# Mutations in an antibody Fv against an Nmd3 N-terminal domain

A helix glutamate, met by an arginine from each antibody chain, marked the modelled binding site on the Nmd3 N-terminal domain-containing protein of a Candidatus Woesearchaeota archaeon. All structures and binding outcomes here were computational predictions, and none was measured.

Target: MTLYANDQYFEAKLQLRPNNKEVLDFVYAQIENRNDCLIAKEEKLKTGIDLYLTSQKFTQILGRRLKKKFGGIMILSRSLYGVNRMTSKKVYRVTVLFRLEKKDI

Starting Fv: VH: EVQLVESGGGLVQPGGSLRLSCAASGFTLSQYFMTWVRQAPGKGLEWVSVIYLLDSTYYADSVKGRFTISRHNSKNTLFLQMNSLRAEDTAVYYCARRNQNPGGGVWGQGTTVTVSS VL: DIQMTQSPSSLSASVGDRVTITCRASQSIDTFLNWYQQKPGKAPKLLIFAADNLATGAPSRFSGSGSGTDFTLTISSLQPEDFATYYCQQSVNSPRRTFGQGTKLEIK

Structure prediction before any mutation:
Amino acid sequence: MTLYANDQYFEAKLQLRPNNKEVLDFVYAQIENRNDCLIAKEEKLKTGIDLYLTSQKFTQILGRRLKKKFGGIMILSRSLYGVNRMTSKKVYRVTVLFRLEKKDI
Amino acid sequence: EVQLVESGGGLVQPGGSLRLSCAASGFTLSQYFMTWVRQAPGKGLEWVSVIYLLDSTYYADSVKGRFTISRHNSKNTLFLQMNSLRAEDTAVYYCARRNQNPGGGVWGQGTTVTVSS
Amino acid sequence: DIQMTQSPSSLSASVGDRVTITCRASQSIDTFLNWYQQKPGKAPKLLIFAADNLATGAPSRFSGSGSGTDFTLTISSLQPEDFATYYCQQSVNSPRRTFGQGTKLEIK
């Protein structure tokens, strides 16, 4: 059972720059064709779109697929989200930035 | 337990309007991509419209400018406002929760729209 | 637009037969292909997603294969409840979706 009632439940952020219809359509198709990655939240910005996803692994795969499909730049970063008090393990969130180079597709 | 129920179909003259409703139960509608798909009598399936989490909306070319998808989060209900109806809009209209399997792919049983003079 | 062409348009088969239905896309859609089953008077039901993944609740006798432009739905041993119309659907052009014209399966 996937808990989907809380939009704070995510593991990764995918940043798409700029806002481009073909890029966004491709991302939606990639996510909709699997059962292990959901979109917890979307944010539309002047500069692009941020998607908050429930799979760190797939978000990284998706960044690589975007670069292969469209060219451009993929940047991966990690940020500390918290520390699990039971295990003392650090909990990270992954951010993948995909920046489309200037071309009309 | 997850359920979608369409309503608001009926007989309407060309140029008329109808508003379809789709009541969701067992899940929070605003957390999913929601879509309308139609099927003309004896024909195949045709995608009509989708609404995404930030209320981005998309339409098939055949309905763009005439149909509007929307939702009312406090009522957990999806809507399709259909204006300037034409005979070719005659179909069973299904609402569906779209965003993948296994939690995706929930469909209503449909509501029938008949556009006839 | 991406056109989806199913073959055959209809067929009759006996209980226990192995049935194969094909779907061809007018351009590559990678593995972004779903299969739906629709019984008369009912809403469509997802059987296969992403070309070869069985949907939750779908019988294991259904399987899918293919990538690119050529895709196959197979029923390994046909059952009486499998009489229905089957649709393939591309999802590479999300948010847009395009369905094949359907394949009507009749059981004798």

Numbering runs sequentially along each chain. Binder residues are labelled VH or VL; the others belong to the target.

Initially, that glutamate, E32, formed salt bridges with VH R98 and VL R97. On the same helix, Y28 lay against VH F33 and VH Y52, and N33 hydrogen-bonded to VL S91. VH L53 and VH L54 reached a neighbouring strand around E42. Each trial was compared with the parent, meaning the best design so far.

## Trial 1: VH F33L

VH F33L reduced predicted binding, and the parent was kept. In CDR-H1, the phenylalanine had rested against target Y28, E32 and I39. Leucine is hydrophobic but smaller and not flat, so it may have filled this space poorly. The variant could not be placed reliably, leaving its contacts unknown.

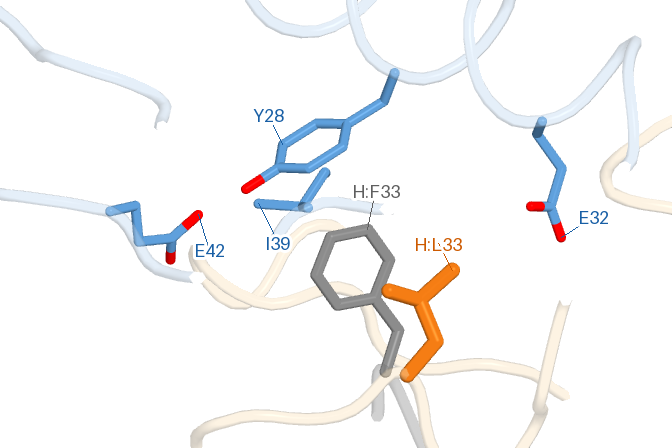
VH F33L beside target Y28, E32, I39 and E42, with the old side chain gray, the new one orange and target residues blue. Throughout, dashed lines are the polar contacts of just the one model drawn; the discussion ignores those that don't recur across predictions.

## Trial 2: VH R98E, VL F32L and VL S91K

The combination of VH R98E, VL F32L and VL S91K was inferior by the score and was discarded. The original residues had supplied, respectively, a salt bridge to target E32, packing against Q30 and N33, and a hydrogen bond to N33. A glutamate facing E32 could be repulsive, but no dependable pose emerged, and the three effects could not be separated.

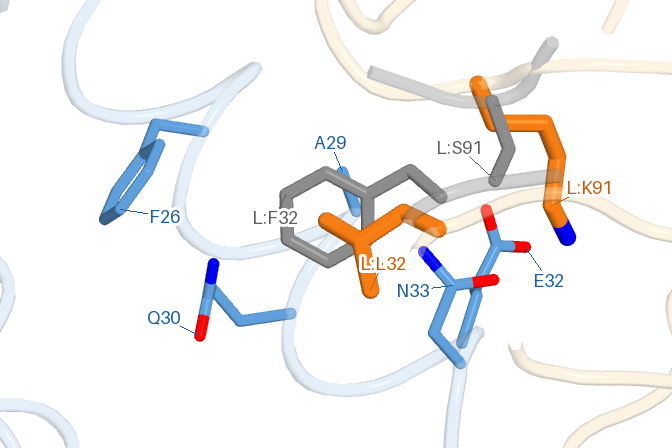
VL F32L and VL S91K, laid onto the parent's pose, with target F26, A29, Q30, E32 and N33.

## Trial 3: VH N99R

Predicted affinity rose with VH N99R, which became the parent. The CDR-H3 asparagine had only grazed target E32, and the arginine made no persistent contact. Elsewhere, VH L54 gained packing on I49 and VH Y58 on D25, while VL F32 left Q30 and VL A50 left N33. Positive charge might suit this acidic neighbourhood, although direct contacts did not explain the gain.

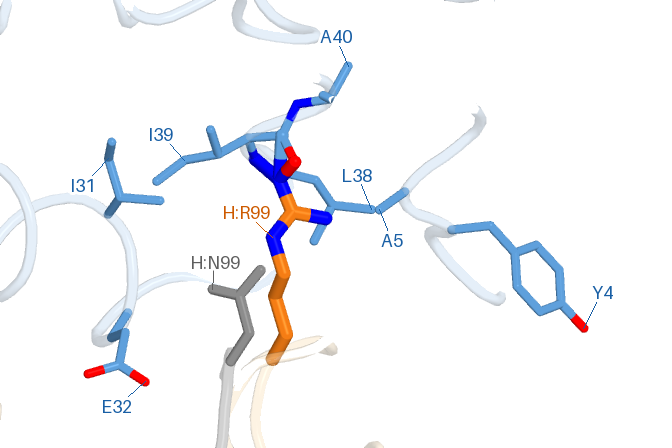
VH N99R with target Y4, A5, I31, E32, L38, I39 and A40.

## Trial 4: VH R99Y

VH R99Y was predicted to be damaging, so arginine stayed. It had held no stable target contact to lose, and the tyrosine variant's pose was uncertain. Loss of charge or a stiffer side chain in the loop were possible causes.

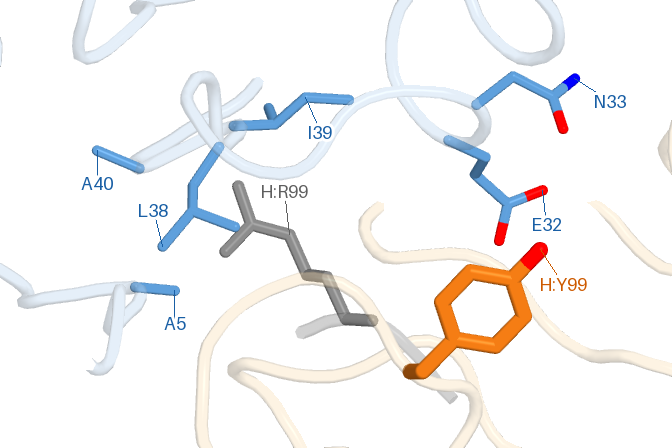
VH R99Y, superimposed on the parent's pose, near target A5, E32, N33, L38, I39 and A40.

## Trial 5: VL T31N

VL T31N greatly improved predicted binding and was carried forward. The CDR-L1 threonine had not engaged the target, whereas asparagine hydrogen-bonded to N33. Adjacent VL F32 gained packing on A29 and Q30, and VL S91 gave up its bond to N33. The amide, which reaches farther than threonine and can both donate and accept hydrogen bonds, probably helped seat the loop on the helix.

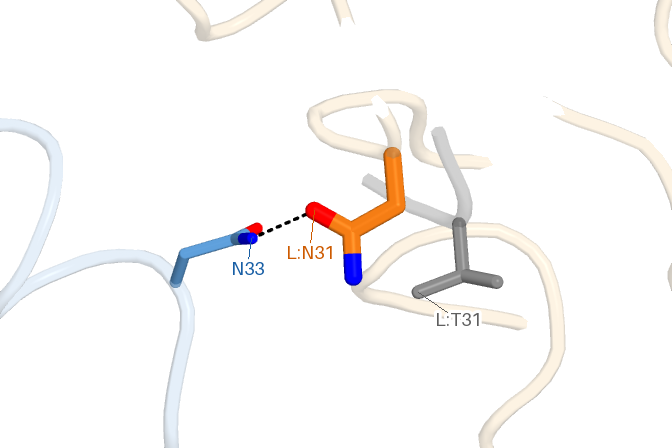
VL T31N and target N33.

## Trial 6: VH Q31S, VL N93S and VL S94A

With VH Q31S, VL N93S and VL S94A, predicted affinity fell, and the parent was retained. The shorter VH S31 lost glutamine's hydrogen bond to the target A5 backbone. In CDR-L3, VL A94 packed on D25, Y28 and A29 but lacked the hydroxyl that had bonded to E32; VL position 93 made no lasting contact either way. Target N33 also reverted from VL N31 to VL S91 as its partner. These polar losses may have contributed, but no mutation was isolated.

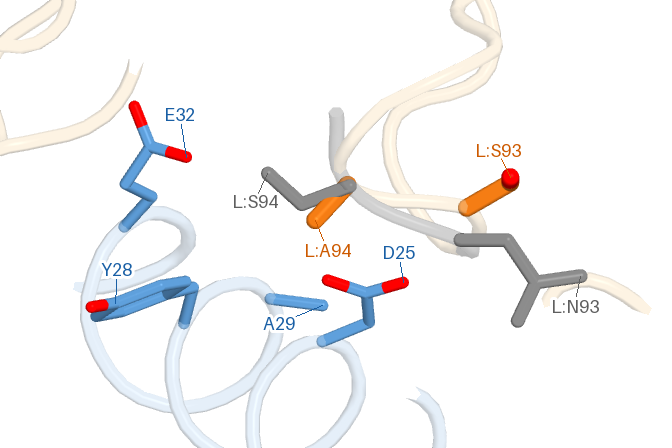
VL S94A and VL N93S with target D25, Y28, A29 and E32.

## Trial 7: VH L54V

By the model, VH L54V was less likely to bind, and it was dropped. Leucine in CDR-H2 had packed on target E42, while valine touched both E42 and K44. The contacts therefore did not account for the decline; valine's branching near the backbone may have suited the loop less well.

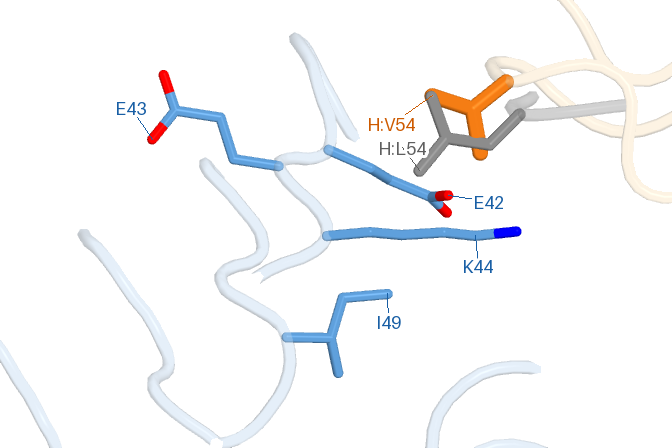
VH L54V beside target E42, E43, K44 and I49.

## Trial 8: VH Y52W

VH Y52W proved inferior by the score, leaving the parent in place. Both rings packed against target Y28 from CDR-H2. Tryptophan's extra bulk brought no new partner, and the contacts offered no clear reason for the loss.

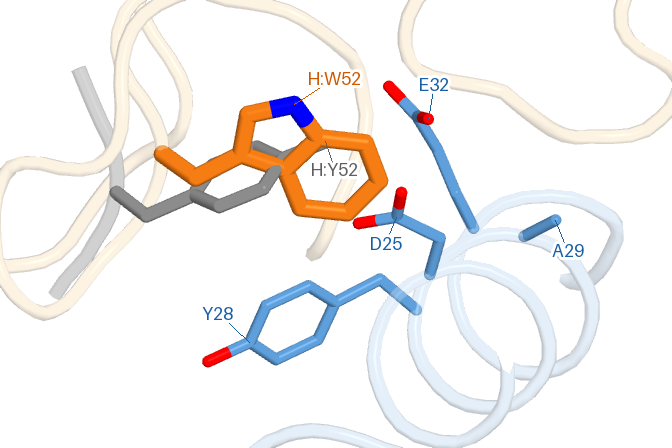
VH Y52W with target D25, Y28, A29 and E32.

## Trial 9: VL N31Y, VL N34H and VL S94P

Predicted binding dropped sharply with VL N31Y, VL N34H and VL S94P, and none was kept. VL Y31 lost the bond to target N33, which went to VL S91. VL P94 touched A29 and E32 but could not reproduce serine's hydrogen bond to E32, and VL position 34 stayed out of steady contact. The pose shifted, and VL F32 came off A29 and Q30. The earlier gain at CDR-L1 thus appeared undone, though any of the mutations could have contributed.

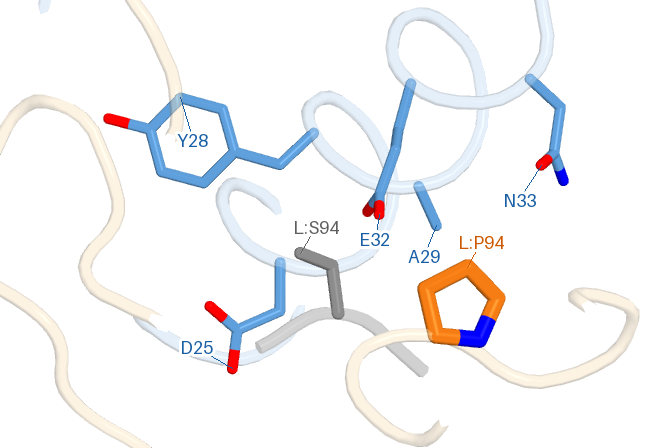
VL S94P with target D25, Y28, A29, E32 and N33.

## Trial 10: VH G105E, VL S94A and VL P95S

Together, VH G105E, VL S94A and VL P95S were predicted to be advantageous and formed the new parent. The pose shifted, and VL A94 traded serine's contacts with target A29 and E32 for backbone hydrogen bonds to D25. VL S95 bonded to D25 through both backbone and side chain, where proline had only brushed it. VH Y52 also bonded to D25, and VH T57 and VH Y58 to K21, while VL F32 left A29. VH position 105 had no steady contact before or after.

Replacing proline frees a backbone NH, and serine adds a hydroxyl, both good partners for aspartate. This plausibly favored the new arrangement, but credit belonged to the set, particularly as VL S94A had also been part of the setback in trial 6.

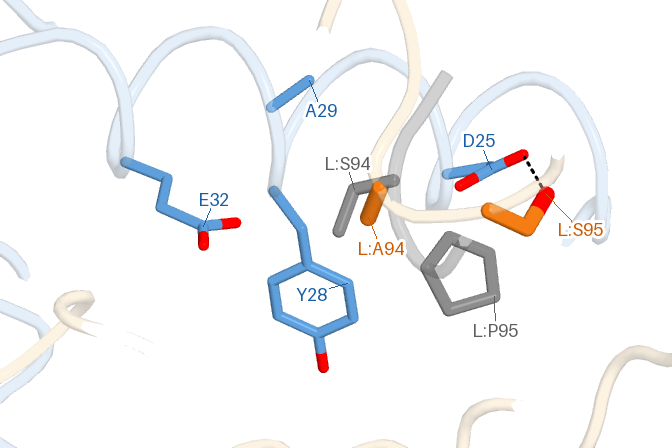
VL S94A and VL P95S with target D25, Y28, A29 and E32.

## Trial 11: VH Y52W

On this parent, VH Y52W left predicted binding essentially unchanged and was not adopted. Tyrosine had bonded to target D25 and packed on D25 and Y28; tryptophan packed on L24 and Y28. Added hydrophobic contact may have offset the lost bond. The contrast with trial 8 suggested that this mutation's cost depended on the surrounding pose.

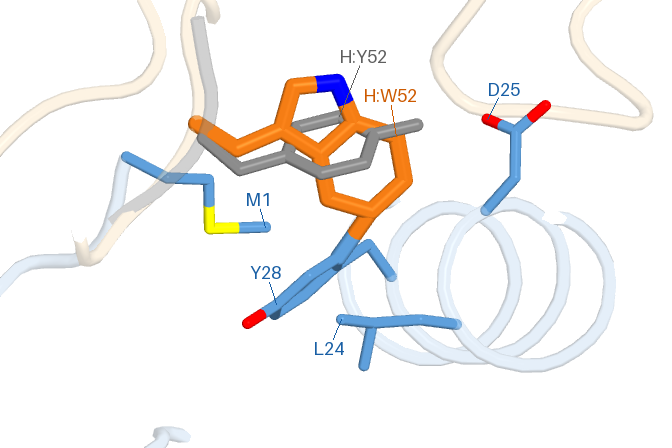
VH Y52W with target M1, L24, D25 and Y28.

## Trial 12: VH Q31R, VH Y52R and VH P102G

VH Q31R, VH Y52R and VH P102G lowered predicted affinity, so the parent stood. VH R31 exchanged glutamine's contacts with target Y4 for a salt bridge to D7 and a bond to the A40 backbone. VH R52 formed a salt bridge with D25 and still touched Y28, while VH position 102 remained marginal. However, VH T57 and VH Y58 lost their bonds to K21, and VH Y58 left D25. Salt bridges carry a desolvation cost and may not have repaid those losses.

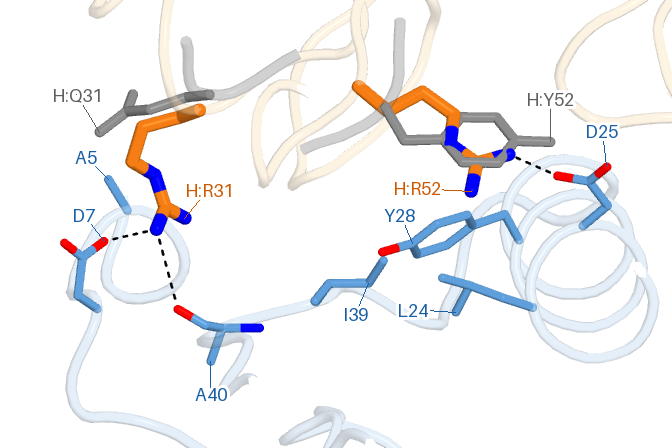
VH Q31R and VH Y52R with target A5, D7, L24, D25, Y28, I39 and A40.

## Trial 13: VH N101F

VH N101F was predicted to be tolerated, without a gain, and was not carried forward. The CDR-H3 asparagine had skimmed target L38 and I39; phenylalanine lay against N35, D36 and C37. This largely polar stretch probably offered the ring little hydrophobic reward.

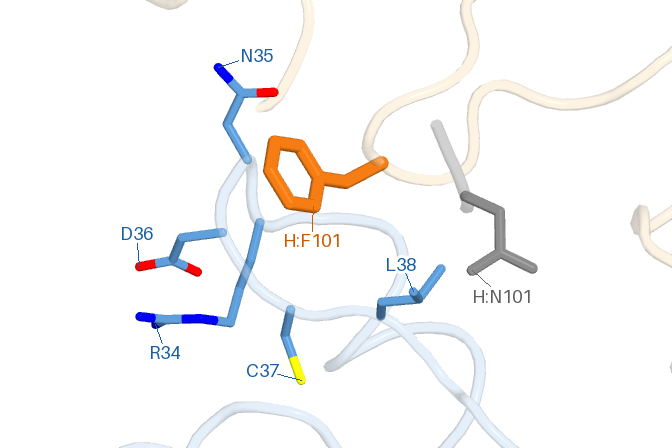
VH N101F, with the parent laid onto the new pose, near target R34, N35, D36, C37 and L38.

## Trial 14: VH Y52S, VH R99L and VL N31D

The variant carrying VH Y52S, VH R99L and VL N31D was far less likely to bind, by the model, and was rejected. In the parent, VH Y52 engaged target D25 and Y28, VH R99 now bonded to the backbone of E32 and R34, and VL N31 bonded to N33. Serine lacks the ring, and neither the leucine nor the charged aspartate side chain can donate a hydrogen bond. Without a trustworthy pose, the damage could not be apportioned.

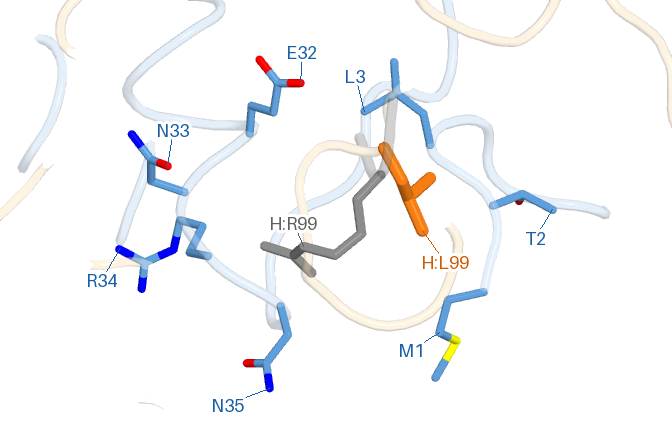
VH R99L with target M1, T2, L3, E32, N33, R34 and N35.

## Trial 15: VH R98Y

Predicted binding held about level with VH R98Y, and the parent was kept. Tyrosine packed on target E32 in place of the CDR-H3 salt bridge, and the VL R97 bridge also disappeared. The backbones of VH R99 and VH Q100 gained hydrogen bonds to E32, suggesting that neutral partners could satisfy this glutamate comparably.

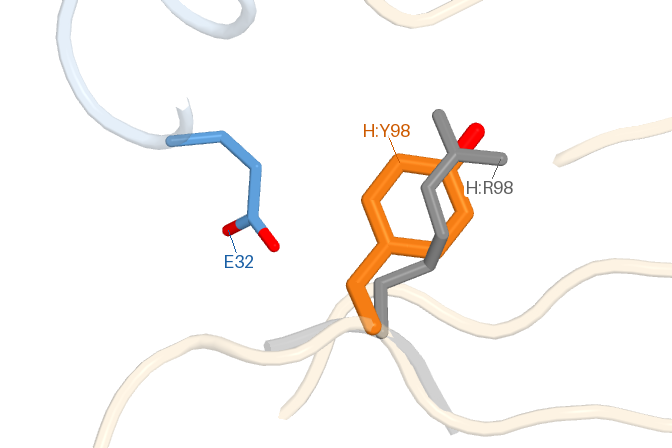
VH R98Y and target E32.

## Trial 16: VH N101Y, VL N31Y and VL F49N

VH N101Y, VL N31Y and VL F49N reduced predicted binding markedly and were discarded. VH Y101 packed on target L38, which asparagine had hardly reached. VL Y31 bonded to R65 instead of N33, leaving N33 to VL S91. The framework mutation VL F49N removed packing on N35, and VL A50 lost contact with N33. A poorer VL fit around the helix end was a plausible cause, although the mutations were not separated.

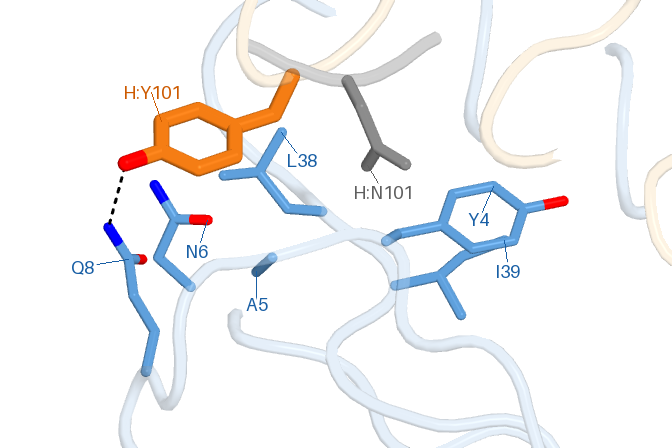
VH N101Y with target Y4, A5, N6, Q8, L38 and I39.

## The best design and what the target favored

The design from trial 10 was best overall, far superior to the start by the score and with a confidently predicted interface. It carried VH N99R, VH G105E, VL T31N, VL S94A and VL P95S.

Final Fv: VH: EVQLVESGGGLVQPGGSLRLSCAASGFTLSQYFMTWVRQAPGKGLEWVSVIYLLDSTYYADSVKGRFTISRHNSKNTLFLQMNSLRAEDTAVYYCARRRQNPGGEVWGQGTTVTVSS VL: DIQMTQSPSSLSASVGDRVTITCRASQSIDNFLNWYQQKPGKAPKLLIFAADNLATGAPSRFSGSGSGTDFTLTISSLQPEDFATYYCQQSVNASRRTFGQGTKLEIK

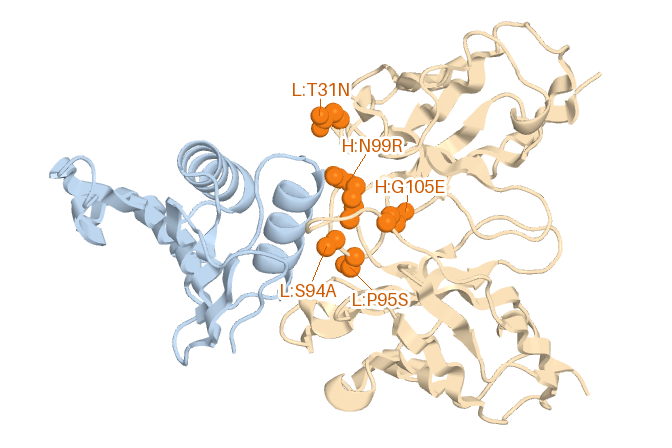
The final complex, with the target pale blue, the binder pale orange and side chains that differ from the start as orange spheres.

The predictions favored hydrogen-bonding partners along the target helix. At N33, they favored the short amide of VL N31, flanked by aromatic VL F32 and with VL F49 on nearby N35. At D25, they favored the backbone of VL A94, the hydroxyls of VL S95 and VH Y52, and the charge of VL R96, with VH T57 and VH Y58 holding K21. Around E32, arginine was preferred at VH 99, while tyrosine could replace VH R98. Target Y28 was best served by aromatic rings at VH 33 and 52, and the E42 strand by leucine rather than valine at VH 54.

The predictions argued against shrinking VH F33 and, less certainly because mutations were combined, against tyrosine or aspartate at VL 31 and an acidic residue facing E32. Extra aromatic bulk or new salt bridges were not enough to raise predicted affinity, especially where existing hydrogen bonds to the helix were lost.